# Nanobody substitutions at a strand of XamI restriction endonuclease

A glycine, the one residue with no side chain, is the most distinctive feature of this site on XamI restriction endonuclease. It follows an isoleucine and two valines in a strand bordered by loops and helices. The binder is a 126-residue nanobody, and all structures and binding outcomes described here come from computation, not measurement.

Target sequence, possibly one domain of the enzyme: MLGSRKADIVVGLWDDRVLAIECKVSNSKVNSVKRIKNDAAVKARSWIQEFGTQLIVPAAVISGVFHPPNLLSAQADGLTIWWAHDLDQMVDWIRRTGG

Starting nanobody: QVQLQESGGGLVQAGGSLRLSCAASGGTSSLQLMAWFRQAPGKAREFAAGISRNGGFIDYEDSVKGRFTISRDNAKNTMYLQMNSLKPEDTAVYYCAANRRGEIVIIGDPSSWKYWGKGTQVTVSS

Numbering is sequential along each chain, not by an antibody scheme. The starting design is the first running best, and a script chooses the substitutions for each trial.

## Trial 1: N54H and G102W

N54H in CDR2 with G102W in CDR3 is predicted to be very harmful. In the running best, N54 hydrogen-bonds to the backbone of target D16, and G102 pairs backbone to backbone with target G12. The variant has no reliable placement and is dropped. Tryptophan may not fit where two main chains meet, although histidine could also be responsible.

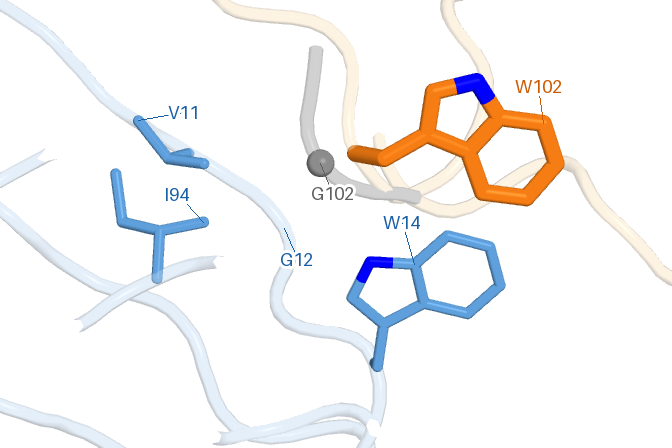
G102W near target V11, G12, W14 and I94, with the old side chain gray, the new one orange and target residues blue. Each close-up shows one of several predicted models, with close polar atoms joined by dashes; only those that persist from model to model count as bonds in the text.

## Trial 2: L33V, I58F and R100K

L33V, I58F and R100K are together predicted to be harmless. In CDR1, L33 rests against target V10 and G12, whereas the shorter valine only grazes V10. F58 in CDR2 gains contact with target L2, G3 and S4, while K100 in CDR3 loses the arginine's faint touch on target G12. Gains and losses may cancel, and the running best stands.

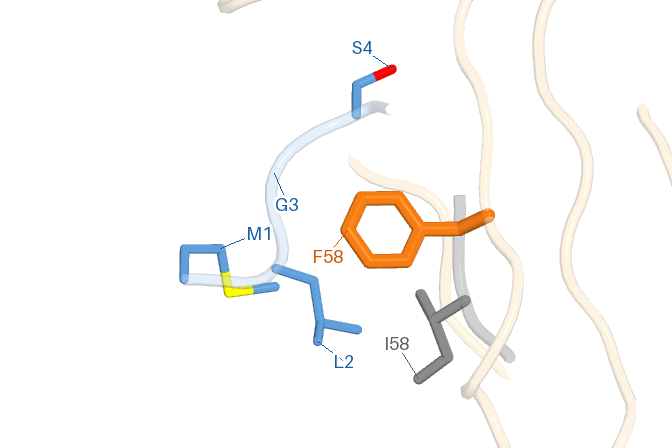
I58F beside target M1, L2, G3 and S4.

## Trial 3: G56M and V105S

The predicted effect of G56M and V105S is neutral. In CDR2, methionine lies against target F51 and L55, which glycine only brushes. In CDR3, serine keeps the valine's backbone hydrogen bond to target V10. Binder I107 gains a backbone bond to target D8, but Q32 and N54 each lose a hydrogen bond. Neither substitution is kept.

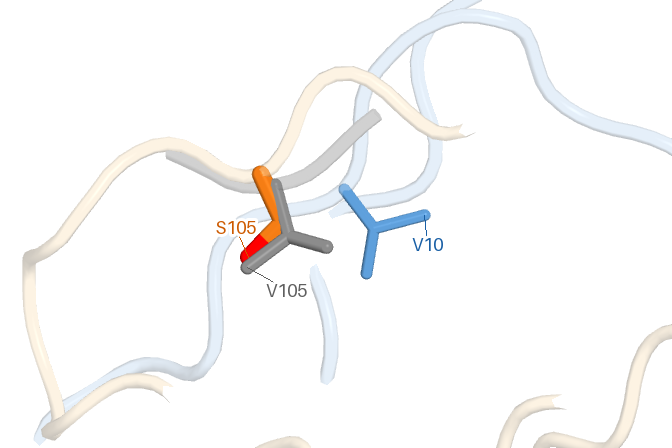
V105S beside target V10.

## Trial 4: Q32F, L33N and V105T

Q32F, L33N and V105T are predicted to stabilize the complex. F32 trades the glutamine's hydrogen bonds to the backbone of target L13 and R17 for a ring spread across G12, D16, R17 and V18. N33 keeps contact with target V10 but leaves G12. T105 retains the backbone bond to target V10 and adds close packing there. Better coverage of the strands may explain the gain, though no substitution is isolated. All three enter the running best.

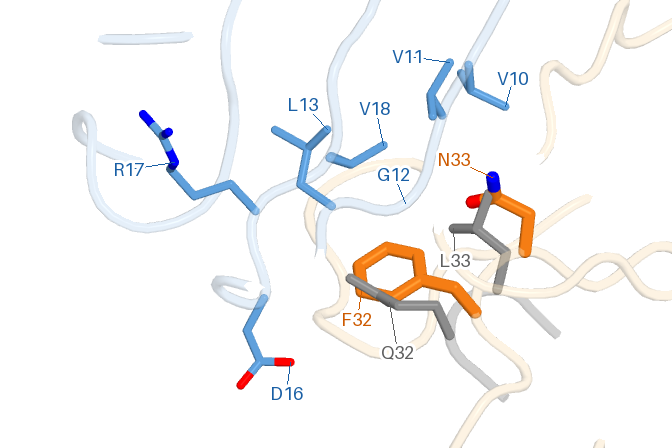
Q32F and L33N with target V10 to L13 and D16 to V18.

## Trial 5: N54M and G102W

N54M with G102W gives a large predicted loss and is discarded. N54 in the running best bonds to the backbones of target D16 and L55, which a methionine side chain cannot replicate. Tryptophan again replaces the glycine paired with target G12. The variant's position is uncertain, and either change could be the cause.

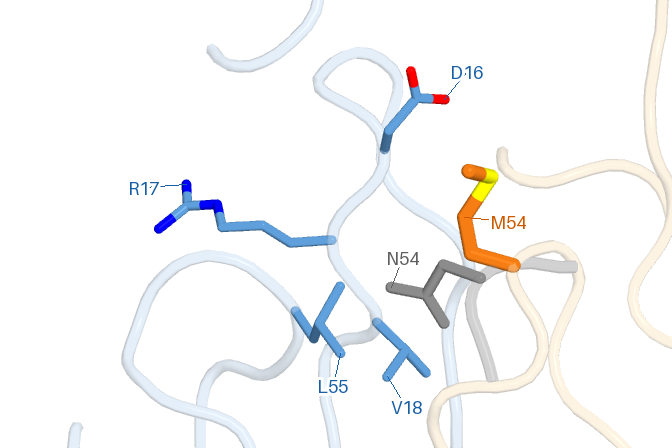
N54M, overlaid on the earlier pose, near target D16, R17, V18 and L55.

## Trial 6: I104Q and T105L

The CDR3 pair I104Q and T105L is predicted to destabilize the complex severely. Beforehand, I104 sits against target V11 and T105 against V10; afterward, no dependable pose emerges. Glutamine brings a polar amide to a hydrophobic contact, and leucine may be too large beside the paired backbones. The running best is retained.

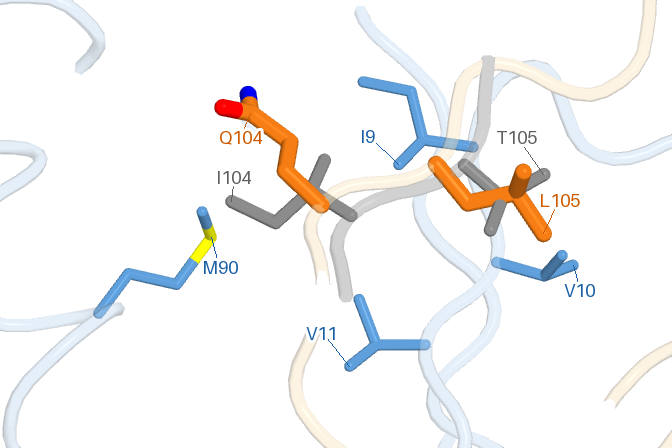
I104Q and T105L, overlaid on the earlier pose, with target I9, V10, V11 and M90.

## Trial 7: I104V and T105R

For I104V with T105R, the predicted effect is strongly negative. Valine shortens the side chain that meets target V11, and arginine puts a long, charged group beside target V10. With no trustworthy model of the variant, crowding at position 105 is only an inference. Both are set aside.

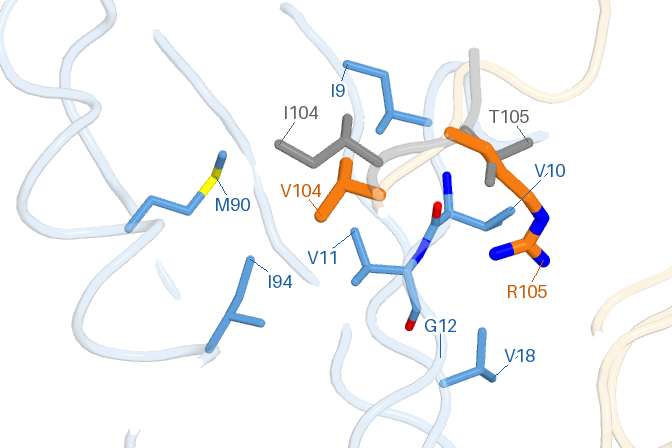
I104V and T105R, overlaid on the earlier pose, around target I9 to G12, V18, M90 and I94.

## Trial 8: T105R and I107L

T105R with I107L also brings a large predicted loss and is not kept. I107 in the running best lies along target A7, D8 and V10 and bonds to the D8 backbone. The variant cannot be placed reliably. The arginine shared with trial 7 is the likelier cause, although leucine's different branching may matter.

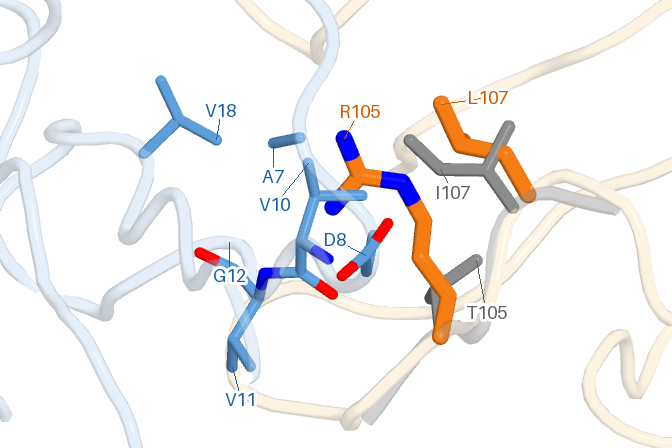
T105R and I107L, overlaid on the earlier pose, near target A7, D8, V10 to G12 and V18.

## Trial 9: G56W and D59A

G56W and D59A, both in CDR2, are predicted to be harmless. Tryptophan turns the glycine's glancing contacts with target F51 and L55 into close ones, while alanine gives up the aspartate's light touch on target S4 and K6. Position 56 appears to have room for bulk, with no evident reward. The running best is unchanged.

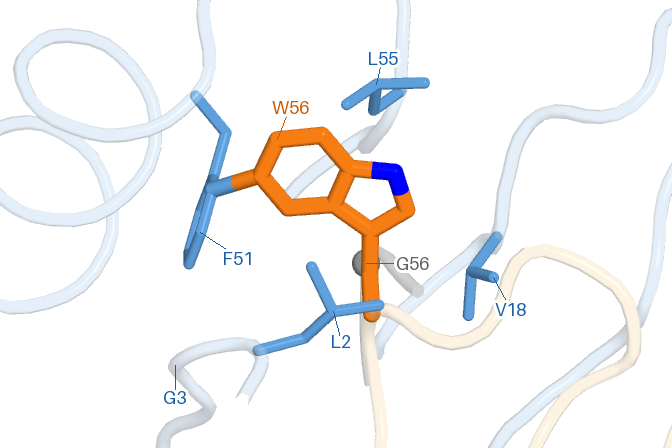
G56W with target L2, G3, V18, F51 and L55.

## Trial 10: R101E and G102M

Combining R101E and G102M is predicted to be highly harmful. R101 in CDR3 forms a salt bridge with target D16, leans on W14 and bonds to the L13 backbone. Glutamate would face D16 with a like charge, and methionine adds bulk opposite target G12. Either could explain the lack of a settled pose, and both are dropped.

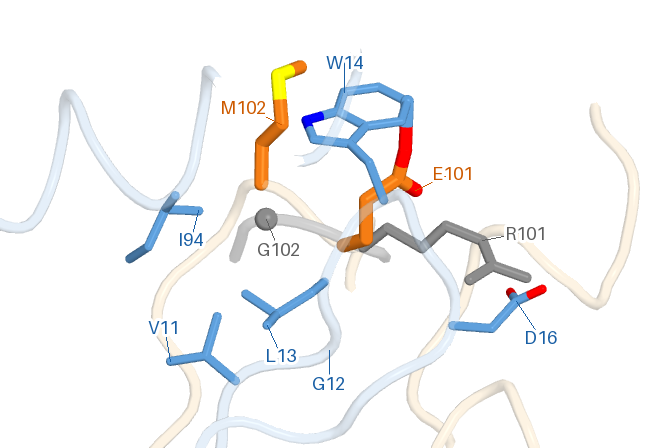
R101E and G102M near target V11 to W14, D16 and I94.

## Trial 11: G56A and G108R

G56A and G108R yield a predicted gain and are carried forward. The alanine methyl nestles against target F51, L55 and I56, which glycine only skims, and binder F57 gains contact with target A7. Neither residue at CDR3 position 108 touches the target consistently. Snug hydrophobic packing is a plausible reason, but the pair is not separated.

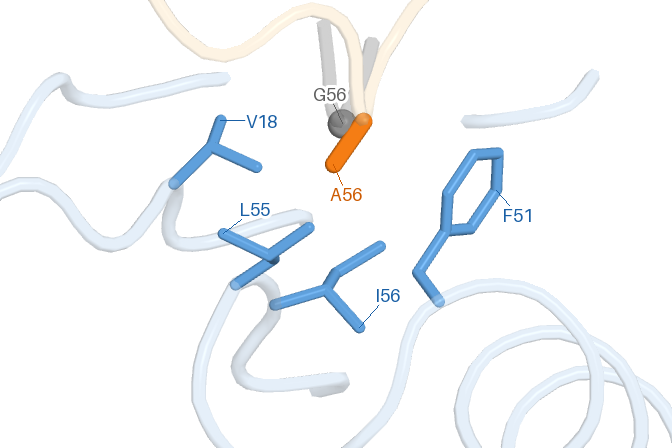
G56A among target V18, F51, L55 and I56.

## Trial 12: S52N, F57Y and I106L

S52N, F57Y and I106L are predicted to destabilize the complex greatly, so the running best stays. In its CDR2, S52 contacts target V18, and F57 covers A7, V10 and V18; I106 in CDR3 merely grazes target D8 and I9. The variant has no convincing placement. A larger amide or an added hydroxyl may suit the nonpolar surface around V18 poorly.

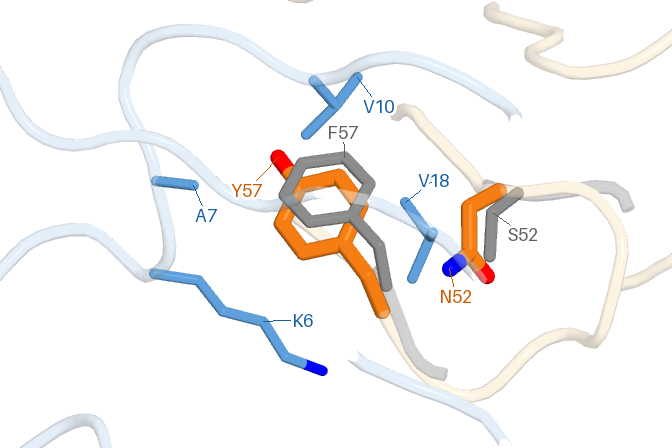
S52N and F57Y, overlaid on the earlier pose, with target K6, A7, V10 and V18.

## Trial 13: N54T and R101L

A large predicted loss follows N54T and R101L, and neither is adopted. Threonine may be too short to reproduce the asparagine's bonds to the backbones of target D16 and L55. Leucine cannot form the arginine's salt bridge with target D16. The resulting pose is too uncertain to show which matters more.

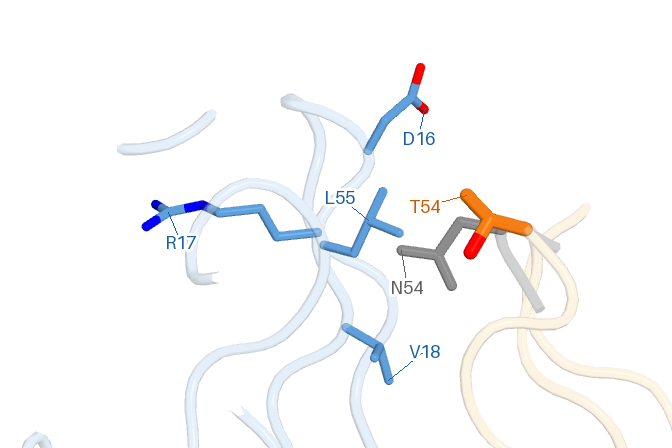
N54T, overlaid on the earlier pose, near target D16, R17, V18 and L55.

## Trial 14: A56Y, F57Y and G102K

The predicted effect of A56Y, F57Y and G102K is sharply negative, and the variant is rejected. It alters contacts with target F51, L55 and I56, with A7, V10 and V18, and with G12, respectively, leaving no credible pose. Since position 56 accepts tryptophan in trial 9, suspicion falls more on the other two substitutions.

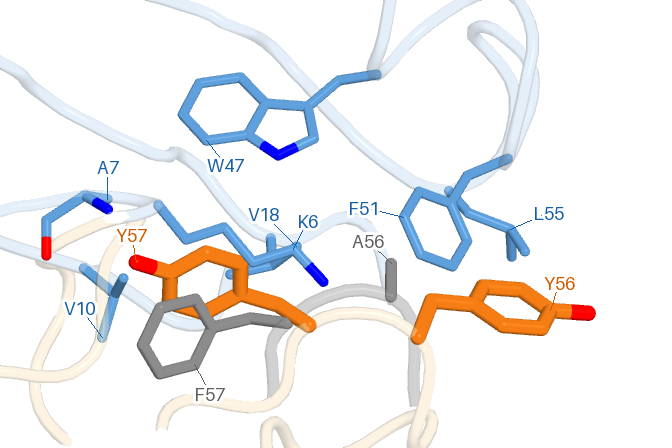
A56Y and F57Y, overlaid on the earlier pose, with target K6, A7, V10, V18, W47, F51 and L55.

## Trial 15: R100G and I106T

R100G and I106T are predicted to be helpful and join the running best. Position 100 has no lasting target contact before or after, and T106 brushes target D8 and I9 just as isoleucine does. Elsewhere, binder framework residue D62 gains a salt bridge with target K6, while F57 loses contact with target A7. The substituted residues' own contacts do not explain the gain.

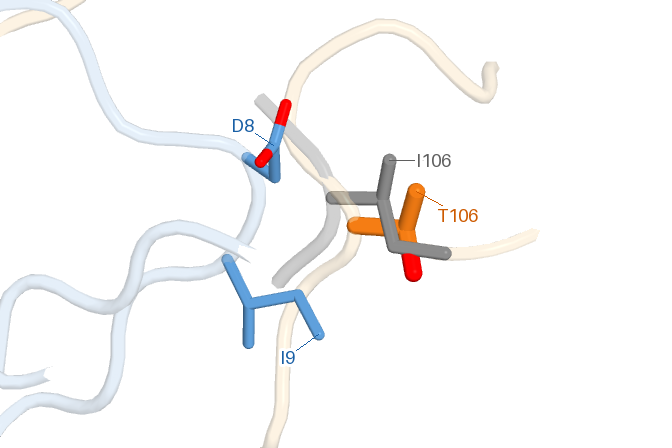
I106T beside target D8 and I9.

## Trial 16: N33R, G102E and I104V

N33R, G102E and I104V are predicted to be very harmful and are discarded. They put charged groups where N33 meets target V10 and G102 meets target G12, and shorten the side chain touching target V11 and I94. No reliable pose results. The mostly nonpolar strand probably accommodates charge poorly, though the three effects cannot be untangled.

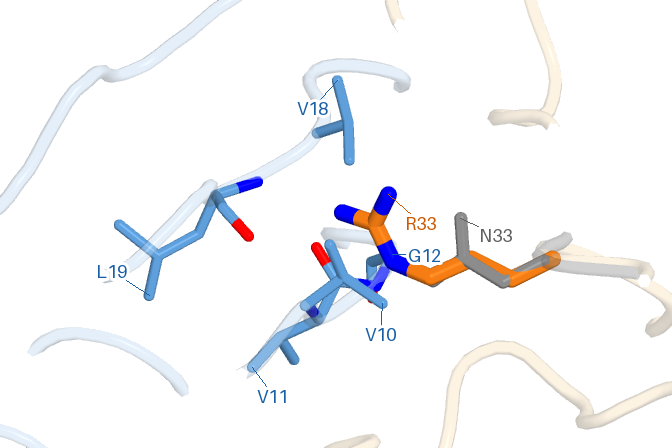
N33R, overlaid on the earlier pose, near target V10 to G12, V18 and L19.

## Trial 17: F32P and G55A

F32P with G55A is predicted to leave stability about unchanged. Proline keeps contact with target G12 but loses the phenylalanine's reach to D16, R17 and V18. A55 in CDR2 skims target F51, as glycine does, and binder F57 regains target A7. The aromatic ring at position 32 thus appears dispensable in this combination. The running best stands.

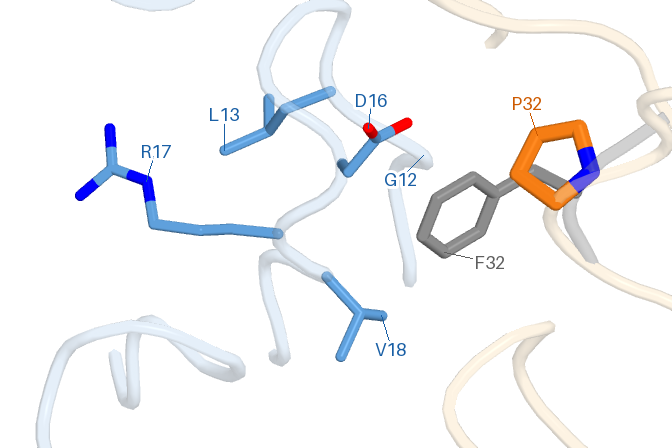
F32P with target G12, L13, D16, R17 and V18.

## The final design

The best design overall comes from trial 15 and carries Q32F, L33N, G56A, R100G, V105T, I106T and G108R. Its predicted gain over the start is large, and its interface is modelled with confidence.

Final nanobody: QVQLQESGGGLVQAGGSLRLSCAASGGTSSLFNMAWFRQAPGKAREFAAGISRNGAFIDYEDSVKGRFTISRDNAKNTMYLQMNSLKPEDTAVYYCAANGRGEITTIRDPSSWKYWGKGTQVTVSS

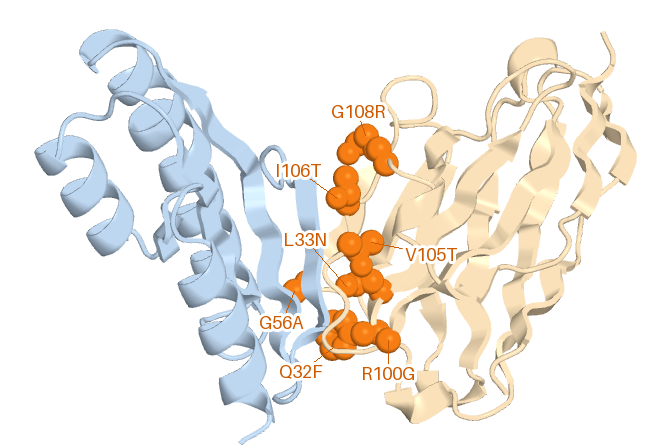
The final complex, with the target pale blue, the binder pale orange and side chains that differ from the start as orange spheres.

## What this target wants from a binder

The predictions favor a CDR3 that pairs with the target strand, with backbone bonds from G102, T105 and I107 to target G12, V10 and D8. They favor glycine at 102, a small residue at 105, and isoleucines at 104 and 107 against the strand's nonpolar side chains. Target D16 is met by the positive charge of R101 and the amide of N54.

Around this core, the models favor F57 over target V10 and V18, a small S52 beside V18, and A56 against target F51, L55 and I56. F32 and N33 add coverage, although both positions tolerate some change. Binder D62 offers target K6 an opposite charge, while binder K65 and R108 place like charges near it.

The predictions disfavor any side chain tried at 102, leucine or arginine at 105, tyrosine at 57, and replacement of N54, R101 or I104. Each of these appears only alongside other substitutions, so the individual penalties remain inferred.